Shaping a nanobody against a Dyella DUF2188 protein

A tryptophan on a strand is the landmark of this site on the DUF2188 domain-containing protein from Dyella. Around it lie hydrophobic strand residues, a glutamate, and a helix bearing a lysine and an arginine.

Target sequence: MKSVYSICERDGRQWCITLGQRLVRSQLCPAVAIKLARHLAREHHDSTGVPSRVEFLGGEMPIVLGSYGVQ

Starting nanobody: DVQLVESGGGLVQPGGSLRLSCAASGFISSNSVLGWFRQAPGKEREFIGAIDVGGGSAFYAVSEKGRFTISRDNSKNTLYLQMNSLRPEDTAVYYCAAMPGPSRYSKKSVYWGQGTLVTVSS

This is the structural model for those sequences.
């Protein structure tokens, strides 16, 4: 089991963070989105032991921007 | 649109140092992130770290153990990666990336340079 925080572009090109299907935050600029998603993934791993990571979905392939624990 | 050109790659001995440069052109707002990635043969592209253009602070992958430093020269619109204590496992093509954020002048969410090869070998 692992947790994947996804950074994506939504509605008018605003960045958002999701965990699975759940919207966690919206209306973010790139720097805030990346830093916050990395913080959330790290805290998720630190509190639960579940491997967690951050993926950016704006390009052709997912881009990993953070990885916490054994994937 | 943003254009990125990496330079500074080459052959270096284990334990050596190398500084990579990324010349950026086009519109890069204070909301942008500029970063470094690498891809070793047979592996997925790996995040090294990035810098927040507006705030000027850098952040790094957890696996990065303090051997690499990211900096930016605002006057030259150039991103740098200083690599120290290089090991054979650092052999890879190194890529610069820009994530410029929402803009009607940016057609892509991420822009990549062509890459520069770093080989660490005796």
């Amino acid at each position: 089991m692992k947790s994947v925080y996804s950074i994506c572009e939504r509605d008018g090109r605003q960045w958002c963070i999701t965990l699975g299907q759940r919207l966690v935050r919206s209306q973010l600029c790139p720097a805030v989105a990346i830093k916050l998603a990395r913080h959330l993934a790290r805290e998720h791993h630190d509190s639960t032991g579940v491997p967690s990571r951050v993926e950016f979905l704006g390009g052709e392939m997912p881009i990993v921007l953070g990885s916490y624990g054994v994937q | 649109d943003v254009q990125l050109v990496e330079s500074g790659g080459g052959l270096v001995q284990p334990g050596g140092s190398l500084r990579l440069s990324c010349a950026a052109s086009g519109f890069i707002s204070s909301n942008s992130v500029l970063g470094w990635f690498r891809q070793a043969p047979g592996k997925e592209r790996e995040f090294i770290g990035a810098i927040d253009v507006g705030g000027g602070s850098a952040f790094y992958a957890v696996s990065e153990k303090g051997r690499f430093t990211i900096s930016r020269d605002n006057s030259k619109n150039t991103l740098y990666l200083q690599m120290n204590s290089l090991r054979p496992e650092d052999t890879a093509v190194y890529y610069c990336a820009a994530m410029p954020g929402p803009s009607r002048y940016s057609k892509k969410s991420v822009y990549w340079g062509q890459g520069t090869l770093v080989t660490v070998s005796s």

All structures and binding outcomes here are model predictions, so experiments might show something different. Numbering is sequential along each chain, and residues belong to the binder unless marked as the target's.

At the start, M99 in CDR3 lies against target W15, I34, F56 and L65. CDR1 and CDR2 meet the target helix, while framework residues F37, F47 and W112 cover target I63 and L65. Each trial alters the incumbent, the best design so far.

1. Problem: Would V to Y at position 33 and S to G at position 109 hurt the binder's predicted grip? Solution: Yes, severely. V33 in CDR1 rests on target P30, A31 and I34, and S109 in CDR3 hydrogen-bonds to target E9. The variant cannot be placed reliably, so it is only an inference that tyrosine crowds the helix while glycine sacrifices useful contacts.

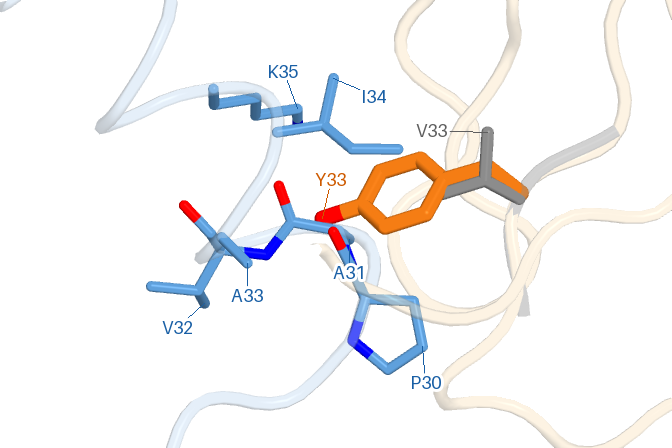
V to Y at position 33, overlaid on the incumbent's pose near target P30, A31 and I34, with the old side chain gray, the new orange and target residues blue. These views use one predicted model apiece and draw its polar contacts as dashes; the discussion ignores those that don't recur across predictions.

2. Problem: Which word fits predicted binding after V to A at position 33 and M to F at position 99: stronger or weaker? Solution: Stronger, and this becomes the incumbent. A33 keeps only the contact with target A31. F99 retains target W15, I34 and F56 but leaves target L65. Its ring plausibly suits these aromatic neighbours, though either replacement could supply the gain.

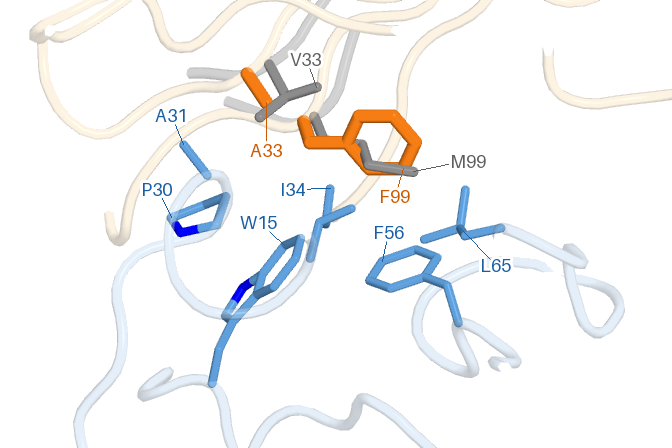
M to F at position 99 and V to A at position 33, with target W15, A31, I34 and F56.

3. Problem: Would D to S at position 52, S to D at position 57 and P to R at position 102 make a stronger or weaker candidate? Solution: Stronger, the model suggests, and all three carry forward. In CDR2, S52 gives up a salt bridge to target K35, and D57 finds no lasting partner. In CDR3, R102 trades proline's contact with target R13 for a salt bridge and backbone hydrogen bond to target E9, the likeliest source of improvement.

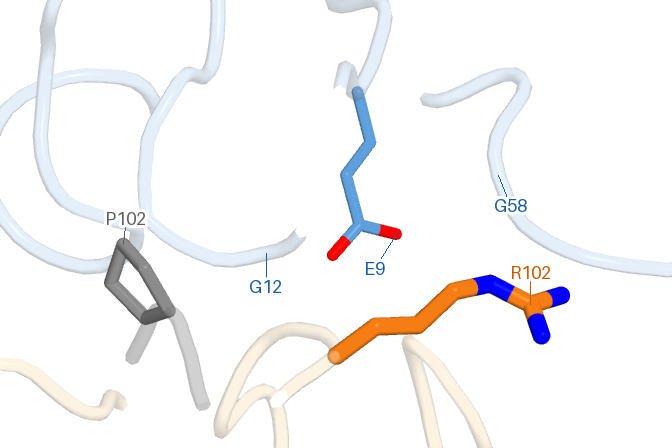
P to R at position 102 near target E9, with the old binder overlaid on the new pose.

4. Problem: Do N to L at position 31, P to M at position 100, S to H at position 103 and V to L at position 110 leave binding intact? Solution: No, predicted binding falls sharply. In CDR1, L31 loses asparagine's contact with target C29 and its backbone hydrogen bond to target A31. The binder shifts, also releasing framework contacts with target R38 and Y68. New backbone bonds to target R13 and G58 apparently cannot compensate.

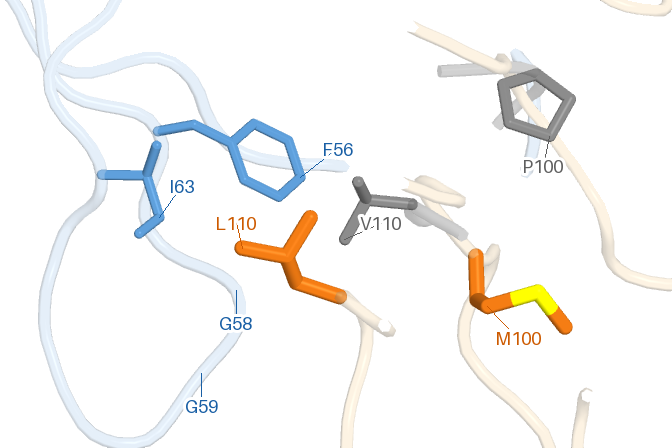
V to L at position 110 and P to M at position 100, with target F56, G58 and I63.

5. Problem: In your opinion, do S to Y at positions 29 and 32, P to F at position 100 and R to N at position 102 push predicted affinity up or down? Solution: Far down. Neutral N102 loses the salt bridge to target E9, and N31 loses its bond to target A31. These losses seem to outweigh F100's new backbone hydrogen bond to target W15, while the tyrosines add little contact.

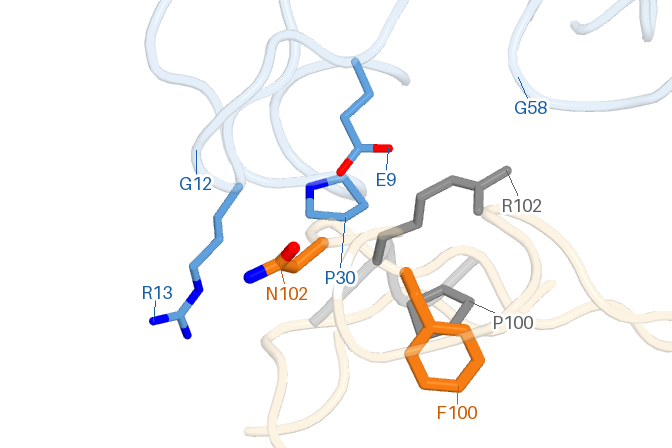
R to N at position 102 and P to F at position 100, with target E9, R13 and P30.

6. Problem: Would D to S at position 57, F to M at position 99 and R to P at position 102 hurt the modelled grip? Solution: Yes, greatly. Restoring these starting residues removes position 99's contact with target F56 and the salt bridge to target E9. P102 settles against target R13 and Q14, probably a poor substitute for paired charges.

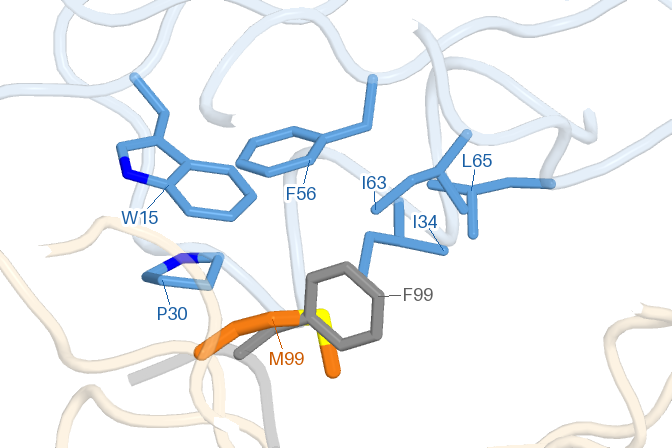
F to M at position 99, with target W15, I34 and F56.

7. Problem: After A to L at position 33, F to V at position 99 and R to T at position 102, is predicted binding stronger or weaker? Solution: Much weaker. Short V99 reaches only target W15, and T102 merely grazes target E9. L33 touches more of the helix, yet the binder shifts and N31 loses its contacts, so extra bulk there may be unhelpful.

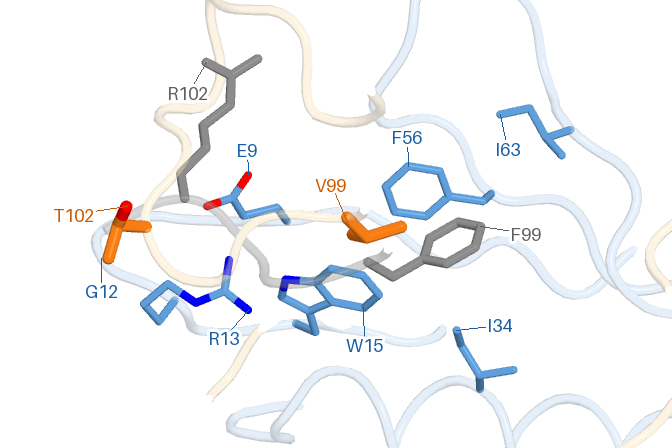
F to V at position 99 and R to T at position 102, with target E9, W15 and F56.

8. Problem: Would R to E at position 102 and S to T at position 109 make a stronger or weaker candidate? Solution: Far weaker, by prediction. E102 loses arginine's hold on target E9, which likely repels another acid. T109 gains a hydrogen bond to the backbone of target G58, but N31 lets go of target C29 and A31.

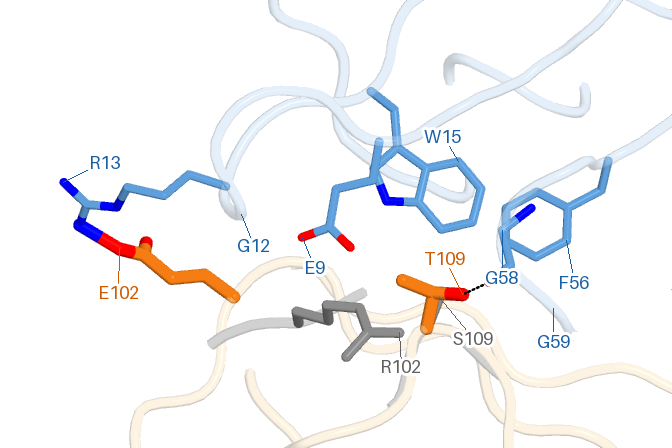
S to T at position 109 and R to E at position 102, with target E9, F56 and G58.

9. Problem: Do G to D at position 55 and S to P at position 109 leave predicted binding intact? Solution: Yes, essentially untouched, so the incumbent stays. Where glycine only brushes target K35, D55 in CDR2 forms a salt bridge, and D57 joins it. P109 sits against target E9, F56 and G58 but lacks serine's hydrogen bond. Gains and losses may cancel.

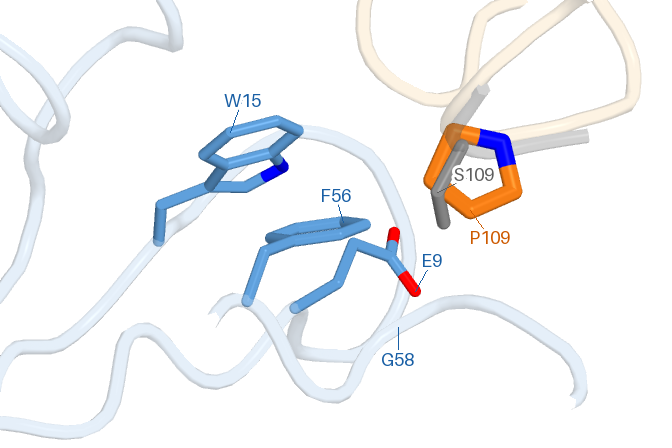
S to P at position 109, with target E9, F56 and G58.

10. Problem: Would you say S to Q at position 29, N to M at position 31, S to M at position 52 and F to G at position 59 push computed affinity up or down? Solution: Steeply down. No dependable pose emerges to explain it. In the incumbent, F59 in CDR2 spans target I34, K35 and R38, which glycine could hardly do, and replacing N31 may add to the damage.

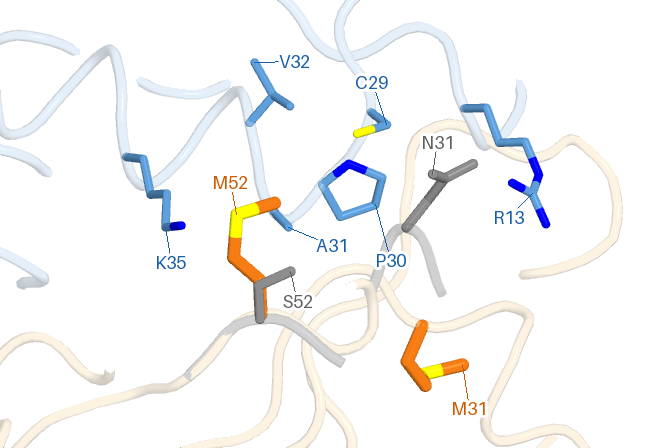
S to M at position 52 and N to M at position 31, overlaid on the incumbent's pose near target C29, A31 and K35.

11. Problem: Would F to Y at position 99 and R to Y at position 102 hurt the expected grip? Solution: Yes, badly. Y99 keeps phenylalanine's partners and adds target P30, though its hydroxyl may be costly to bury. Y102 leans on target R13, abandoning the salt bridge to target E9, which could also explain the decline.

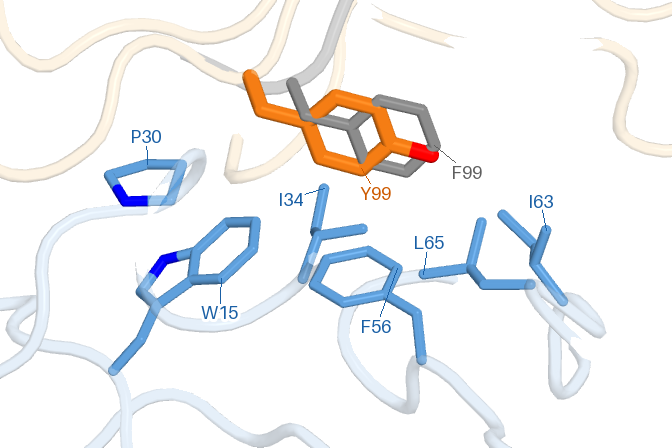
F to Y at position 99, with target W15, P30, I34 and F56.

12. Problem: Which describes modelled binding after S to P at position 32 and G to R at position 55: stronger or weaker? Solution: Weaker. Both positions lose their faint helix contacts, and N31's bond to target A31 disappears. Proline may constrain CDR1 awkwardly, while arginine may be repelled by target K35.

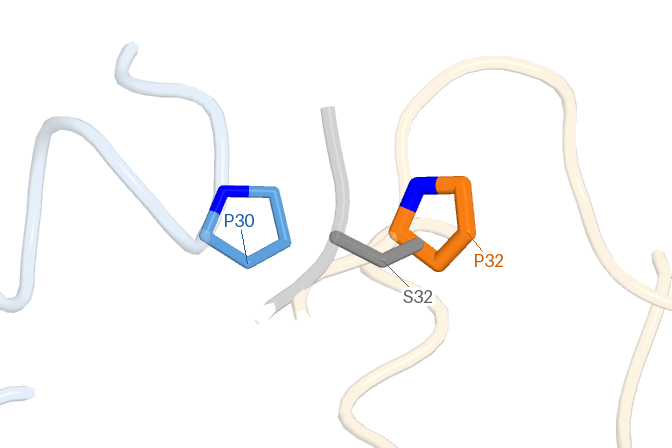
S to P at position 32, with target P30.

13. Problem: Would N to D at position 31 and R to S at position 102 make a stronger or weaker candidate? Solution: Weaker, the prediction suggests. D31 only skims target C29 and P30, without the backbone bond to target A31. S102 is presumably too short and too neutral to replace arginine at target E9.

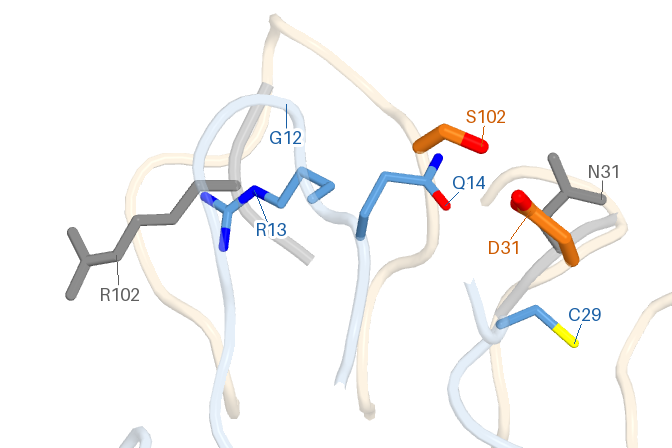
R to S at position 102 and N to D at position 31 near target R13 and C29, with the old binder overlaid on the new pose.

14. Problem: Do G to D at position 55, P to V at position 100, S to N at position 106 and S to P at position 109 leave predicted binding intact? Solution: Yes, and they improve it, giving a new incumbent. D55 and D57 pair with target K35, and F99 exchanges target F56 for target I63 and L65. Only V100 and N106 distinguish this variant from trial 9, yet neither gains a contact. They may help indirectly by reshaping CDR3.

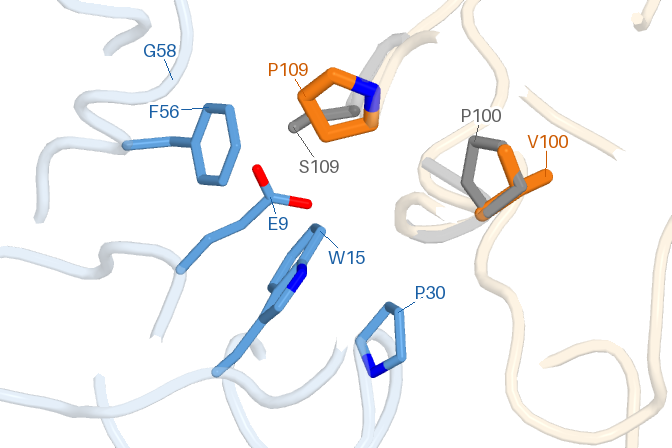
S to P at position 109 and P to V at position 100, with target E9, P30 and F56.

15. Problem: In your view, do S to Y at position 32, D to G at position 55, F to W at position 59 and R to K at position 102 push predicted affinity up or down? Solution: Far down. The binder's placement is uncertain, leaving the cause open. Glycine cannot keep the salt bridge to target K35, larger rings may crowd the helix, and lysine may not reproduce arginine's fit at target E9.

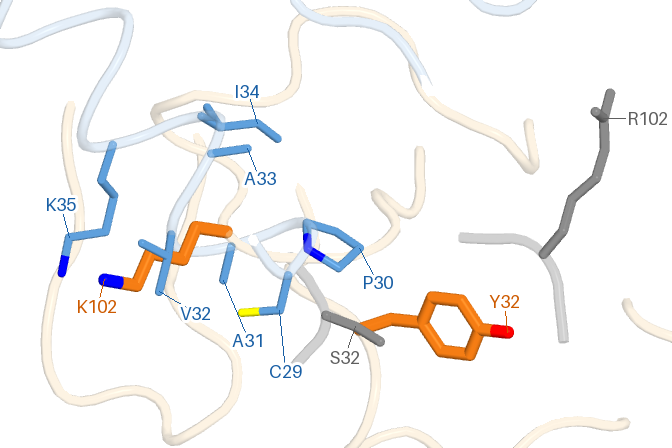
R to K at position 102 and S to Y at position 32, overlaid on the incumbent's pose with target P30 and A31.

16. Problem: Would S to F at position 52, D to P at position 55, V to I at position 100 and G to V at position 101 hurt the computed grip? Solution: Yes, heavily. F52 gains contact with the helix, and V101 with target R13 and P30, but both salt bridges to target K35 vanish. Hydrophobic bulk seems a poor exchange for satisfying that lysine's charge.

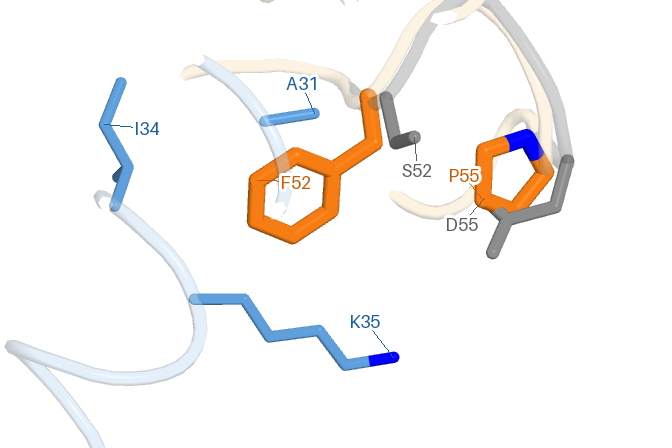
S to F at position 52 and D to P at position 55, with target A31, I34 and K35.

17. Problem: After F to S at position 59, F to L at position 99, R to A at position 102 and P to I at position 109, is predicted binding stronger or weaker? Solution: Much weaker. S59 misses target R38, L99 regains target F56 but loses target I34, I63 and L65, and A102 cannot form a salt bridge. The binder shifts, probably because several anchors shrink together.

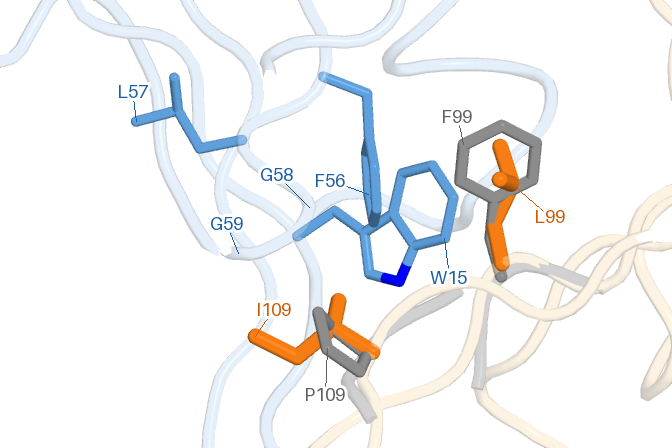
F to L at position 99 and P to I at position 109 near target W15, F56 and G58, with the old binder overlaid on the new pose.

The overall best is the trial 14 design, predicted to bind far better than the start, with a confidently modelled interface.

Final sequence: DVQLVESGGGLVQPGGSLRLSCAASGFISSNSALGWFRQAPGKEREFIGAISVGDGDAFYAVSEKGRFTISRDNSKNTLYLQMNSLRPEDTAVYYCAAFVGRSRYNKKPVYWGQGTLVTVSS

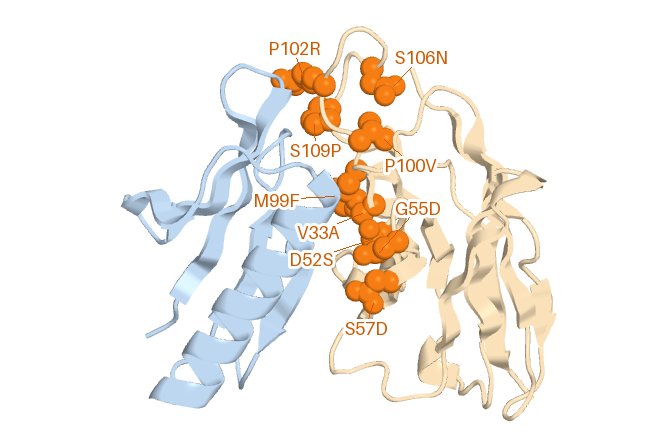
The final complex, with the target pale blue, the binder pale orange and side chains that differ from the start as orange spheres.

For this target, the predictions favor a hydrophobic centre flanked by matched charges. Phenylalanine at position 99 covers target W15 and its neighbours, supported on the strands by F37, F47, P109, V110 and W112. Arginine at position 102 pairs with target E9, and aspartates at positions 55 and 57 pair with target K35. Along the helix, the favored arrangement has phenylalanine at position 59, a small residue at position 33, and N31's backbone bonded to target A31.

The predictions argue against replacing R102, F99 or F59, adding bulk at positions 32, 33 or 52, and facing target E9 or K35 with a like charge. Because every trial combines replacements, these preferences are inferred from recurring patterns rather than established one residue at a time.